# Editing a minibinder against a Brugia timori SH2 domain-containing protein

The target is an SH2 domain-containing protein from Brugia timori.

Target sequence: MSRDETDALLNARGVNGDYLVRDSESNPGDYSISLKAAGRNKHFWVQVDTTNKSFKIGTRTFVTMDDLLKHYMASPIYTNDKTNERLFLIKPLPR

Starting minibinder: GSSDSPLFQALLKKGEELAKTLPPKQRAQLEELIRQARKAPPEERDGGANQFKEFAKDNGVTAKEFLSLINSFIAQ

A model of the two together, with the target as the first chain:
């Protein structure tokens, strides 16, 4: 599923805080988290370390994708200091 | 895109200067975040400001000017 298809789905079916995990278009073998937000949706690169079988986002590393997702339910995944906006993953977009 | 802007070049230079003051592990982490911010495709680049904030919190980095530049650039 492309970024454009993901945006369309989030906009048609999602509420703010709904997310989904998709294959990265730009980085084959990696993932992207797409988050429904006010205004434009947000998209985050998740790198796969095939040697250590782990998932990396920025400098943080997680054993499973579920651990990564749970972390960003409790901590912001997106911040904007100009607006003081802080976004969290809330729930997966319903199928 | 935004990776070629004068602000990004200033960020790169400030980040490299800060990295020289850090222990090797923290230096490598900061250099990797700067590389990711520059190379991130538009479709996946929204995490950058938060990721620099996480790095600074985790490592006690207090270079106020550098963090301000990172937040302003990446939040756009």
């Amino acid at each position: 599923m492309s970024r454009d298809e993901t945006d369309a789905l989030l906009n048609a079916r999602g509420v703010n805080g709904d997310y989904l995990v998709r294959d990265s278009e730009s980085n084959p073998g990696d993932y992207s988290i797409s988050l429904k937000a006010a205004g434009r949706n947000k998209h985050f690169w998740v790198q796969v370390d095939t040697t250590n079988k782990s998932f990396k986002i920025g400098t943080r590393t997680f054993v499973t994708m579920d651990d990564l997702l749970k972390h960003y339910m409790a901590s912001p995944i997106y911040t904007n200091d100009k607006t003081n906006e802080r976004l969290f993953l809330i729930k997966p977009l319903p199928r | 895109g935004s990776s070629d802007s004068p602000l990004f070049q200033a960020l790169l230079k400030k980040g490299e200067e800060l990295a020289k003051t850090l222990p090797p592990k923290q230096r490598a982490q900061l250099e990797e975040l700067i590389r990711q911010a520059r190379k991130a495709p538009p479709e996946e680049r929204d995490g950058g400001a938060n990721q620099f904030k996480e790095f600074a919190k985790d490592n006690g980095v207090t270079a106020k000017e550098f963090l301000s530049l990172i937040n302003s650039f990446i939040a756009q």

All structures here, and every gain or loss of binding, are computed rather than measured.

## Asn50Lys

The binder's Asn50, in helix 3, hydrogen-bonds to the backbone of target Pro76 and rests against Ile77 and Tyr78. With lysine here, predicted binding deteriorates sharply relative to the baseline, which is the best design so far and at present the starting one. No reliable complex emerges. A long, charged side chain probably fits poorly where a neutral amide meets the target's backbone.

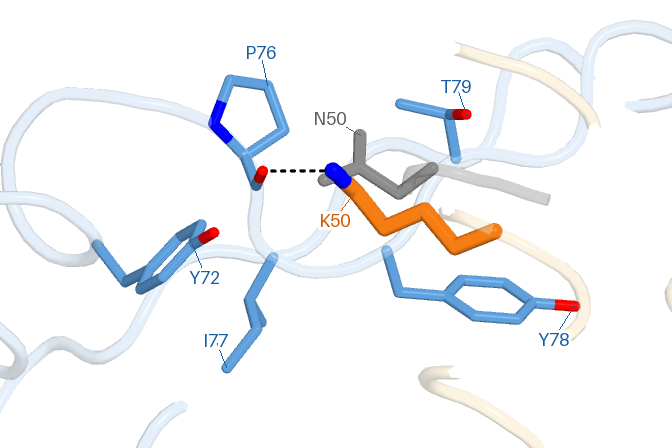
Asn50Lys beside target Pro76, Ile77 and Tyr78, with the old side chain gray, the new one orange and target residues blue. Each close-up shows one of several predicted models, with close polar atoms joined by dashes; the text counts only contacts that most of the models share.

## Ala40Gly and Glu43Tyr

Ala40, in helix 2, has no lasting target contact. The loop residue Glu43 touches target Arg3 and hydrogen-bonds to Ser26, but lies near the like-charged Glu25. This variant is predicted to be a stronger binder and becomes the baseline.

Tyr43 lies against target Arg3 and His43 and hydrogen-bonds to Glu25, while Gly40 remains out of contact. Exchanging repulsion for a hydrogen bond plausibly helps, although neither edit is tested alone.

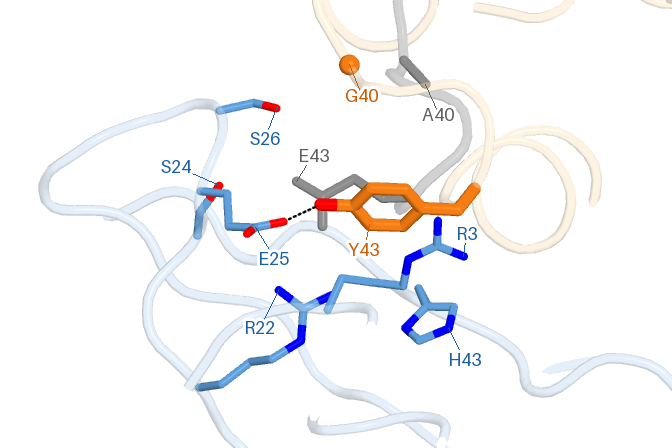
Glu43Tyr and Ala40Gly, with target Arg3, Glu25, Ser26 and His43.

## Leu33Ile, Asp46Glu and Ala75Glu

Leu33 sits against target Gly58 and Thr59, Asp46 forms salt bridges with Arg40 and Lys42, and Ala75 touches Lys82. Upon these edits, the complex is expected to form far less readily, and its arrangement is uncertain. Altered branching at position 33 or a longer acid at 46 could spoil a close fit, but the three effects cannot be separated.

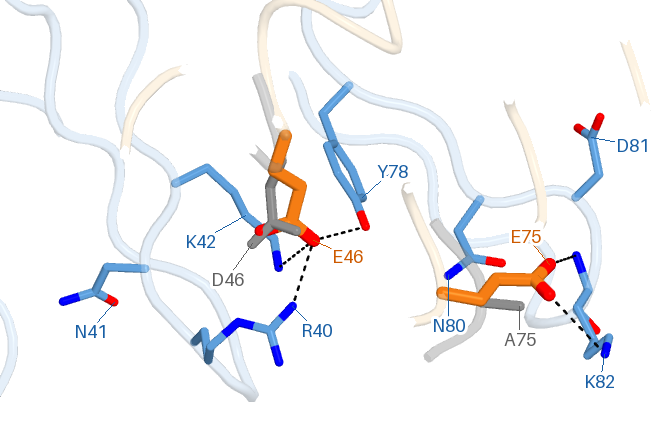
Asp46Glu and Ala75Glu near target Arg40, Lys42 and Lys82.

## Tyr43Phe and Glu54Asp

Tyr43 hydrogen-bonds to target Glu25, while Glu54, in helix 3, pairs with Arg60 and hydrogen-bonds to Tyr72. With both edits present, the modelled hold loosens greatly, leaving no dependable placement. Phenylalanine lacks the hydroxyl and aspartate has less reach, so either may sacrifice a polar contact.

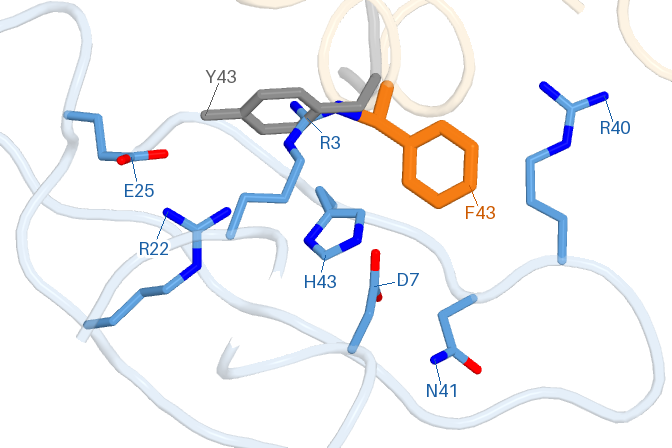
Tyr43Phe with target Arg3, Glu25 and His43.

## Asn71Asp

Asn71, in helix 4, only grazes target Asp81. With aspartate here, predicted binding deteriorates. The two acids now lie close together and probably repel, and the binder's Asn50 and Lys53 each lose a hydrogen bond to the nearby target backbone.

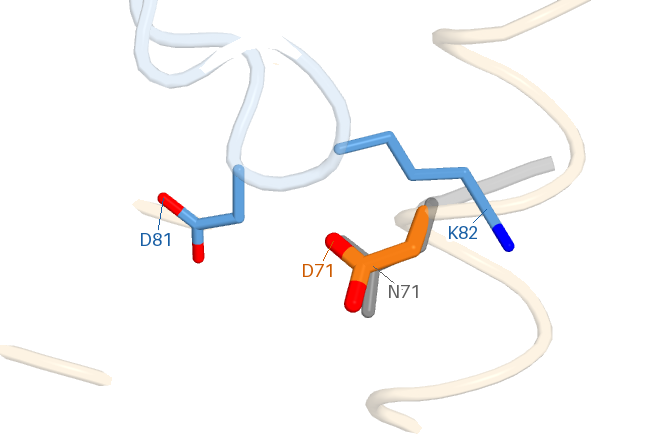
Asn71Asp beside target Asp81 and Lys82.

## Ile74Lys

Ile74, also in helix 4, leans on target Asn80 and shares a backbone hydrogen bond with it. The lysine variant is computed to be a much weaker binder, with no well-defined complex. The position seems to need a hydrophobic side chain, whether to meet the target or to support the binder's fold.

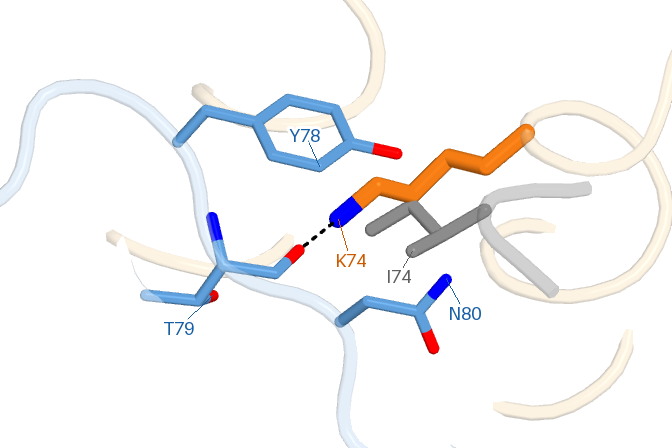
Ile74Lys with target Tyr78, Thr79 and Asn80.

## Phe55Leu

Phe55, in helix 3, makes only glancing contact with target Thr59. Upon its change to leucine, the complex is predicted to form far less readily and has no trustworthy geometry. So faint a contact does not explain the loss; the ring may instead brace the binder's helices.

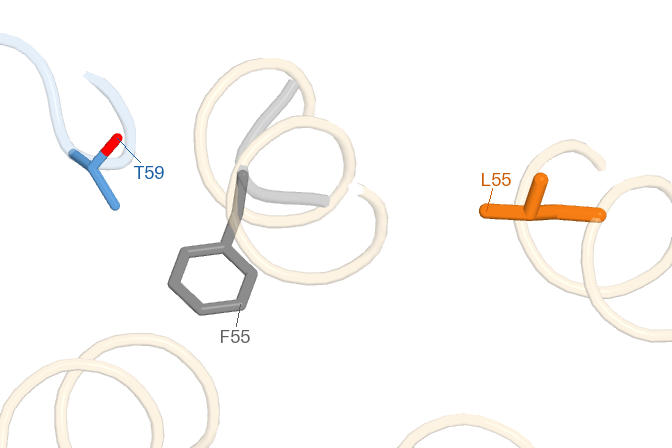
Phe55Leu, overlaid on the baseline's pose, near target Thr59.

## Asn50Asp and Lys53Ala

Asn50 now hydrogen-bonds to the backbone of target Ile77 and Thr79. Lys53, a helical turn away, bonds to Thr79 and forms a salt bridge with Asp81. With these edits, the expected hold loosens drastically and the binder finds no settled position. Both remove hydrogen-bond donors and make the binder more negative near target Asp81, which may account for the loss.

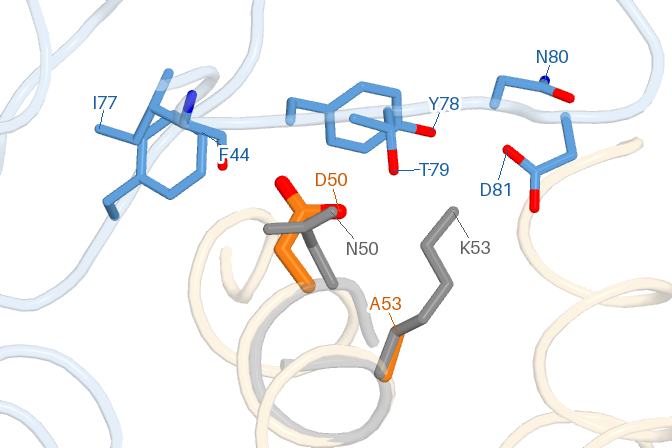
Asn50Asp and Lys53Ala, overlaid on the baseline's pose, with target Ile77, Thr79 and Asp81.

## Arg35Tyr and Asp58Glu

Arg35, in helix 2, brushes target Gln47, and Asp58, in helix 3, forms a salt bridge with Arg60. Predicted binding deteriorates severely, and the model cannot place this variant reliably. Glutamate retains the charge, so its extra length or the new ring at position 35 could be responsible; the contacts do not say which.

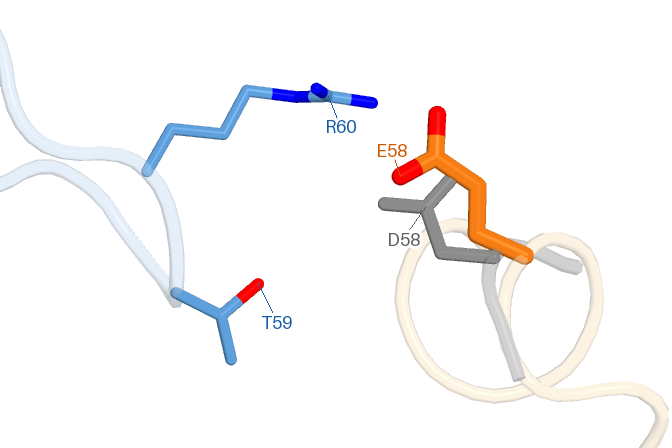
Asp58Glu, overlaid on the baseline's pose, near target Thr59 and Arg60.

## Ser2Pro, Pro41Gly and Ile74Met

Ser2 makes no persistent target contact, the loop residue Pro41 rests on target Ser26, and Ile74 meets Asn80. This variant is modelled as a stronger binder, and all three edits carry forward.

Met74 lies against target Tyr78, Gly41 retains only a trace of contact with Ser26, and Pro2 remains uninvolved. Elsewhere, the binder's Glu32 regains a salt bridge with target Lys56 and Gln36 bonds to the backbone of Gly58, while Asp46 and Lys53 each lose a salt bridge. Flexible methionine and a looser loop may let the binder reseat, but no single edit can be credited.

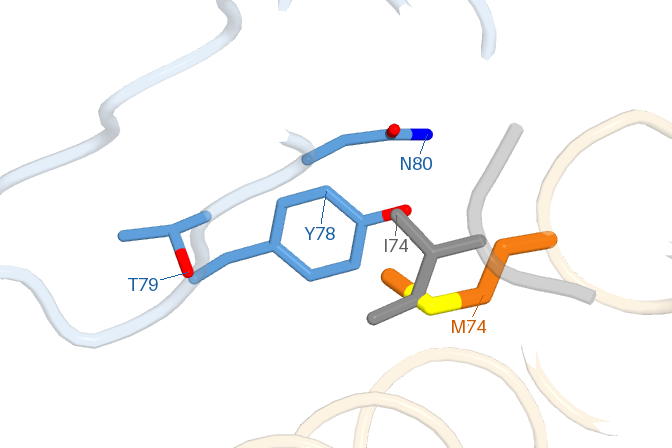
Ile74Met with target Tyr78, Thr79 and Asn80.

## Gln36Met, Asn50Met and Phe73Ala

Gln36 lies against target Trp45 and bonds to the backbone of Gly58. Asn50 bonds to the backbone of Ile77 and Thr79, and Phe73 skims Arg40. Upon these edits, the complex is expected to form much less readily, with no clear arrangement. Methionine cannot replace either amide's hydrogen bonds, and losing the phenyl ring may also weaken the fold.

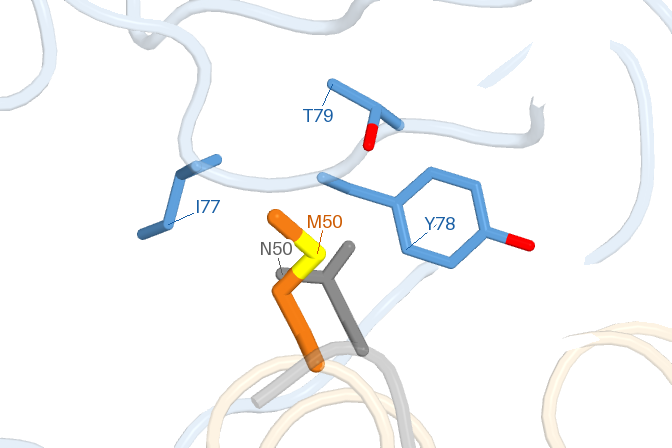
Asn50Met with target Ile77, Tyr78 and Thr79.

## Ser68Asp and Met74Leu

Ser68, in helix 4, has no regular target partner, and Met74 rests on target Tyr78. With both edits present, the predicted hold loosens. Asp68 makes no lasting contact, while Leu74 keeps Tyr78 and adds a backbone hydrogen bond with Asn80. These contacts do not explain the decline.

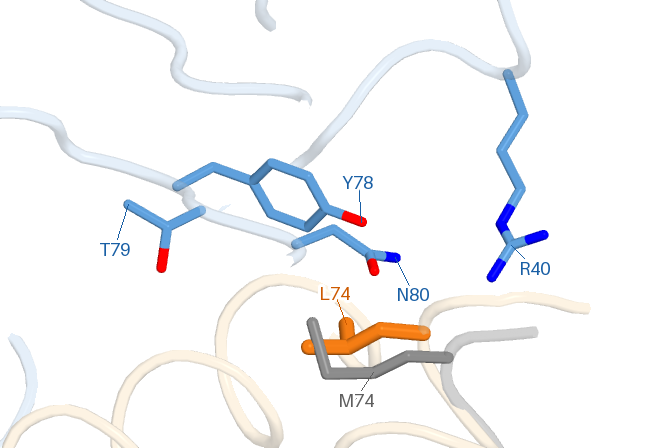
Met74Leu with target Arg40, Tyr78 and Asn80.

## Asn50Lys and Glu54Gly

Asn50 bonds to the backbone of target Ile77 and Thr79, and in this baseline Glu54 also bonds to Thr79. Computed binding deteriorates steeply, with no credible complex. Lys50 was already damaging alone in the starting design, and glycine may compound this by removing a polar contact and destabilizing helix 3.

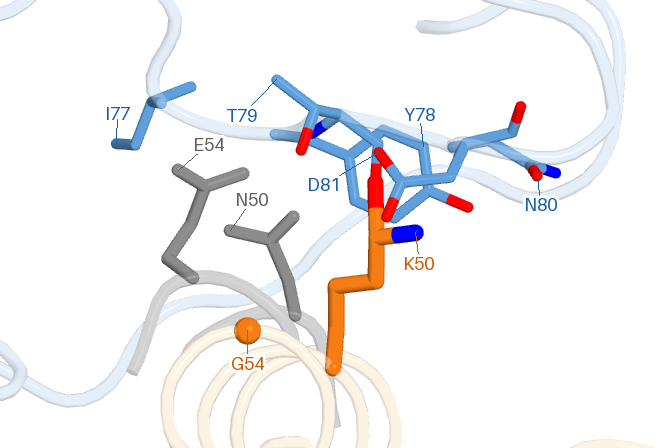
Asn50Lys and Glu54Gly with target Ile77, Tyr78 and Thr79.

## Met74Leu

Met74, which lies against target Tyr78, is the only residue edited. The leucine variant is predicted to be a weaker binder than the baseline. Leu74 touches the same tyrosine, so any difference in fit is subtle, but the result suggests that the earlier decline need not have come from Ser68Asp.

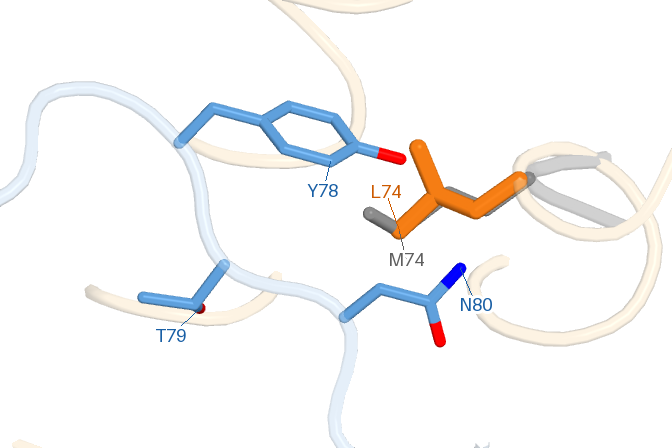
Met74Leu beside target Tyr78, Thr79 and Asn80.

## Leu7Met, Asn50Gln and Asn71Asp

Leu7, in helix 1, has no sustained target contact. Asn50 bonds to the backbone of target Ile77 and Thr79, and Asn71 lightly touches Lys82. Upon these edits, the complex is predicted to form more readily, making this variant the baseline.

Met7 stays out of contact. Gln50 lies against target Ile77 and Tyr78 and bonds to both the backbone and side chain of Thr79. Asp71 is still near the like-charged Asp81, but now bonds to its backbone and nestles against Asn80 and Lys82. The binder's Gly47 also gains a backbone hydrogen bond with target His43, and Glu54 pairs with Arg60 again.

Unlike the other replacements at position 50, glutamine preserves the neutral amide. Its extra reach may shift the binder enough to accommodate Asp71, which was unfavorable alone in an earlier baseline, although the individual contributions are unresolved.

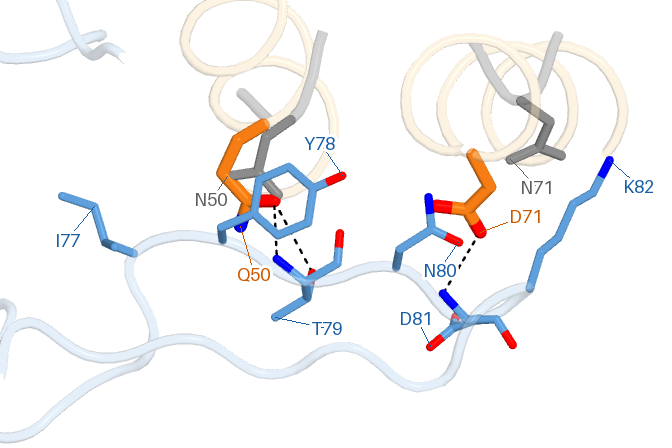
Asn50Gln and Asn71Asp along target Ile77 through Lys82.

## Met74Leu

Met74 still rests on target Tyr78 and now has backbone hydrogen bonds with it and Arg40. With leucine in its place, the modelled hold tightens, and the edit is kept.

Leu74 fits against both Tyr78 and Lys42 of the target and shares a backbone hydrogen bond with Lys42. The binder's Gln50 also gains contact with target Phe44. Since the same edit lowered predicted binding before, the preceding three edits have probably repositioned helix 4 so that a branched side chain fits.

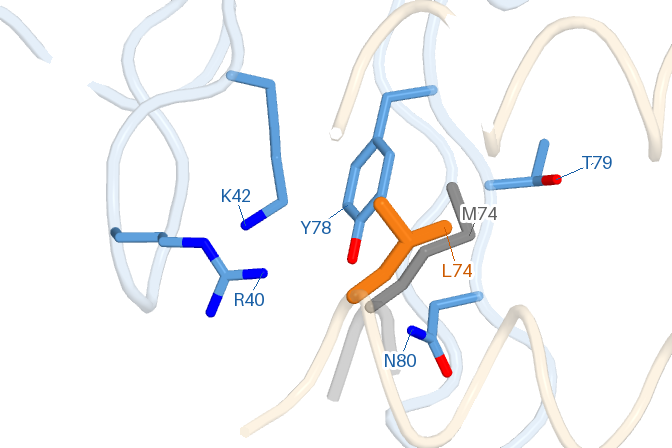
Met74Leu with target Arg40, Lys42 and Tyr78.

## What this target wants from a binder

The last variant is the best overall, with a confidently modelled interface and far stronger predicted binding than the start. It carries Ser2Pro, Leu7Met, Ala40Gly, Pro41Gly, Glu43Tyr, Asn50Gln, Asn71Asp and Ile74Leu.

Final sequence: GPSDSPMFQALLKKGEELAKTLPPKQRAQLEELIRQARKGGPYERDGGAQQFKEFAKDNGVTAKEFLSLIDSFLAQ

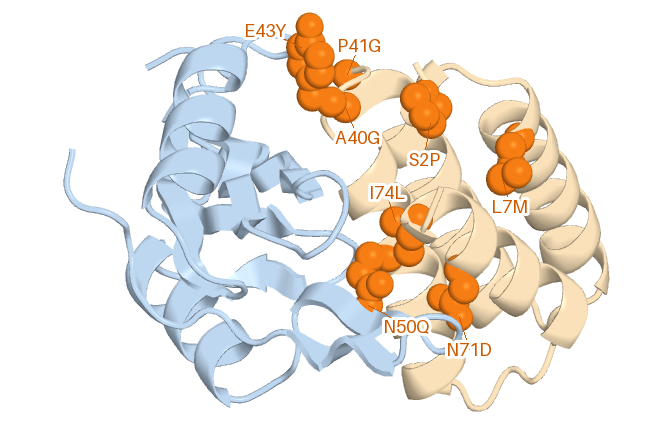
The final complex, with the target pale blue, the binder pale orange and side chains that differ from the start as orange spheres.

The predictions favor a neutral amide at binder position 50, facing target Ile77 through Thr79, with Lys53 also bonding to Thr79. They favor tyrosine at 43 against target Arg3 and His43, and a hydrophobic side chain at 74 against Tyr78, where the choice of methionine or leucine depends on the other edits.

Binder acids meet the target's basic residues: Glu32 pairs with Lys56, Glu44 with Arg22, Asp46 with Arg40, and Glu54 and Asp58 with Arg60. The binder's Leu33 and Gln36 cover the surface around target Gly58, with Gln36 also touching Trp45. These roles rest on modelled contacts rather than on isolated edits.

The clearest edits to avoid are lysine at 50 or 74 and leucine in place of Phe55. Changing the length of the acids at 46, 54 or 58 also calls for caution, though each was tried only alongside other edits. An acid at 71 is favored only in a setting where new contacts appear to offset its closeness to target Asp81.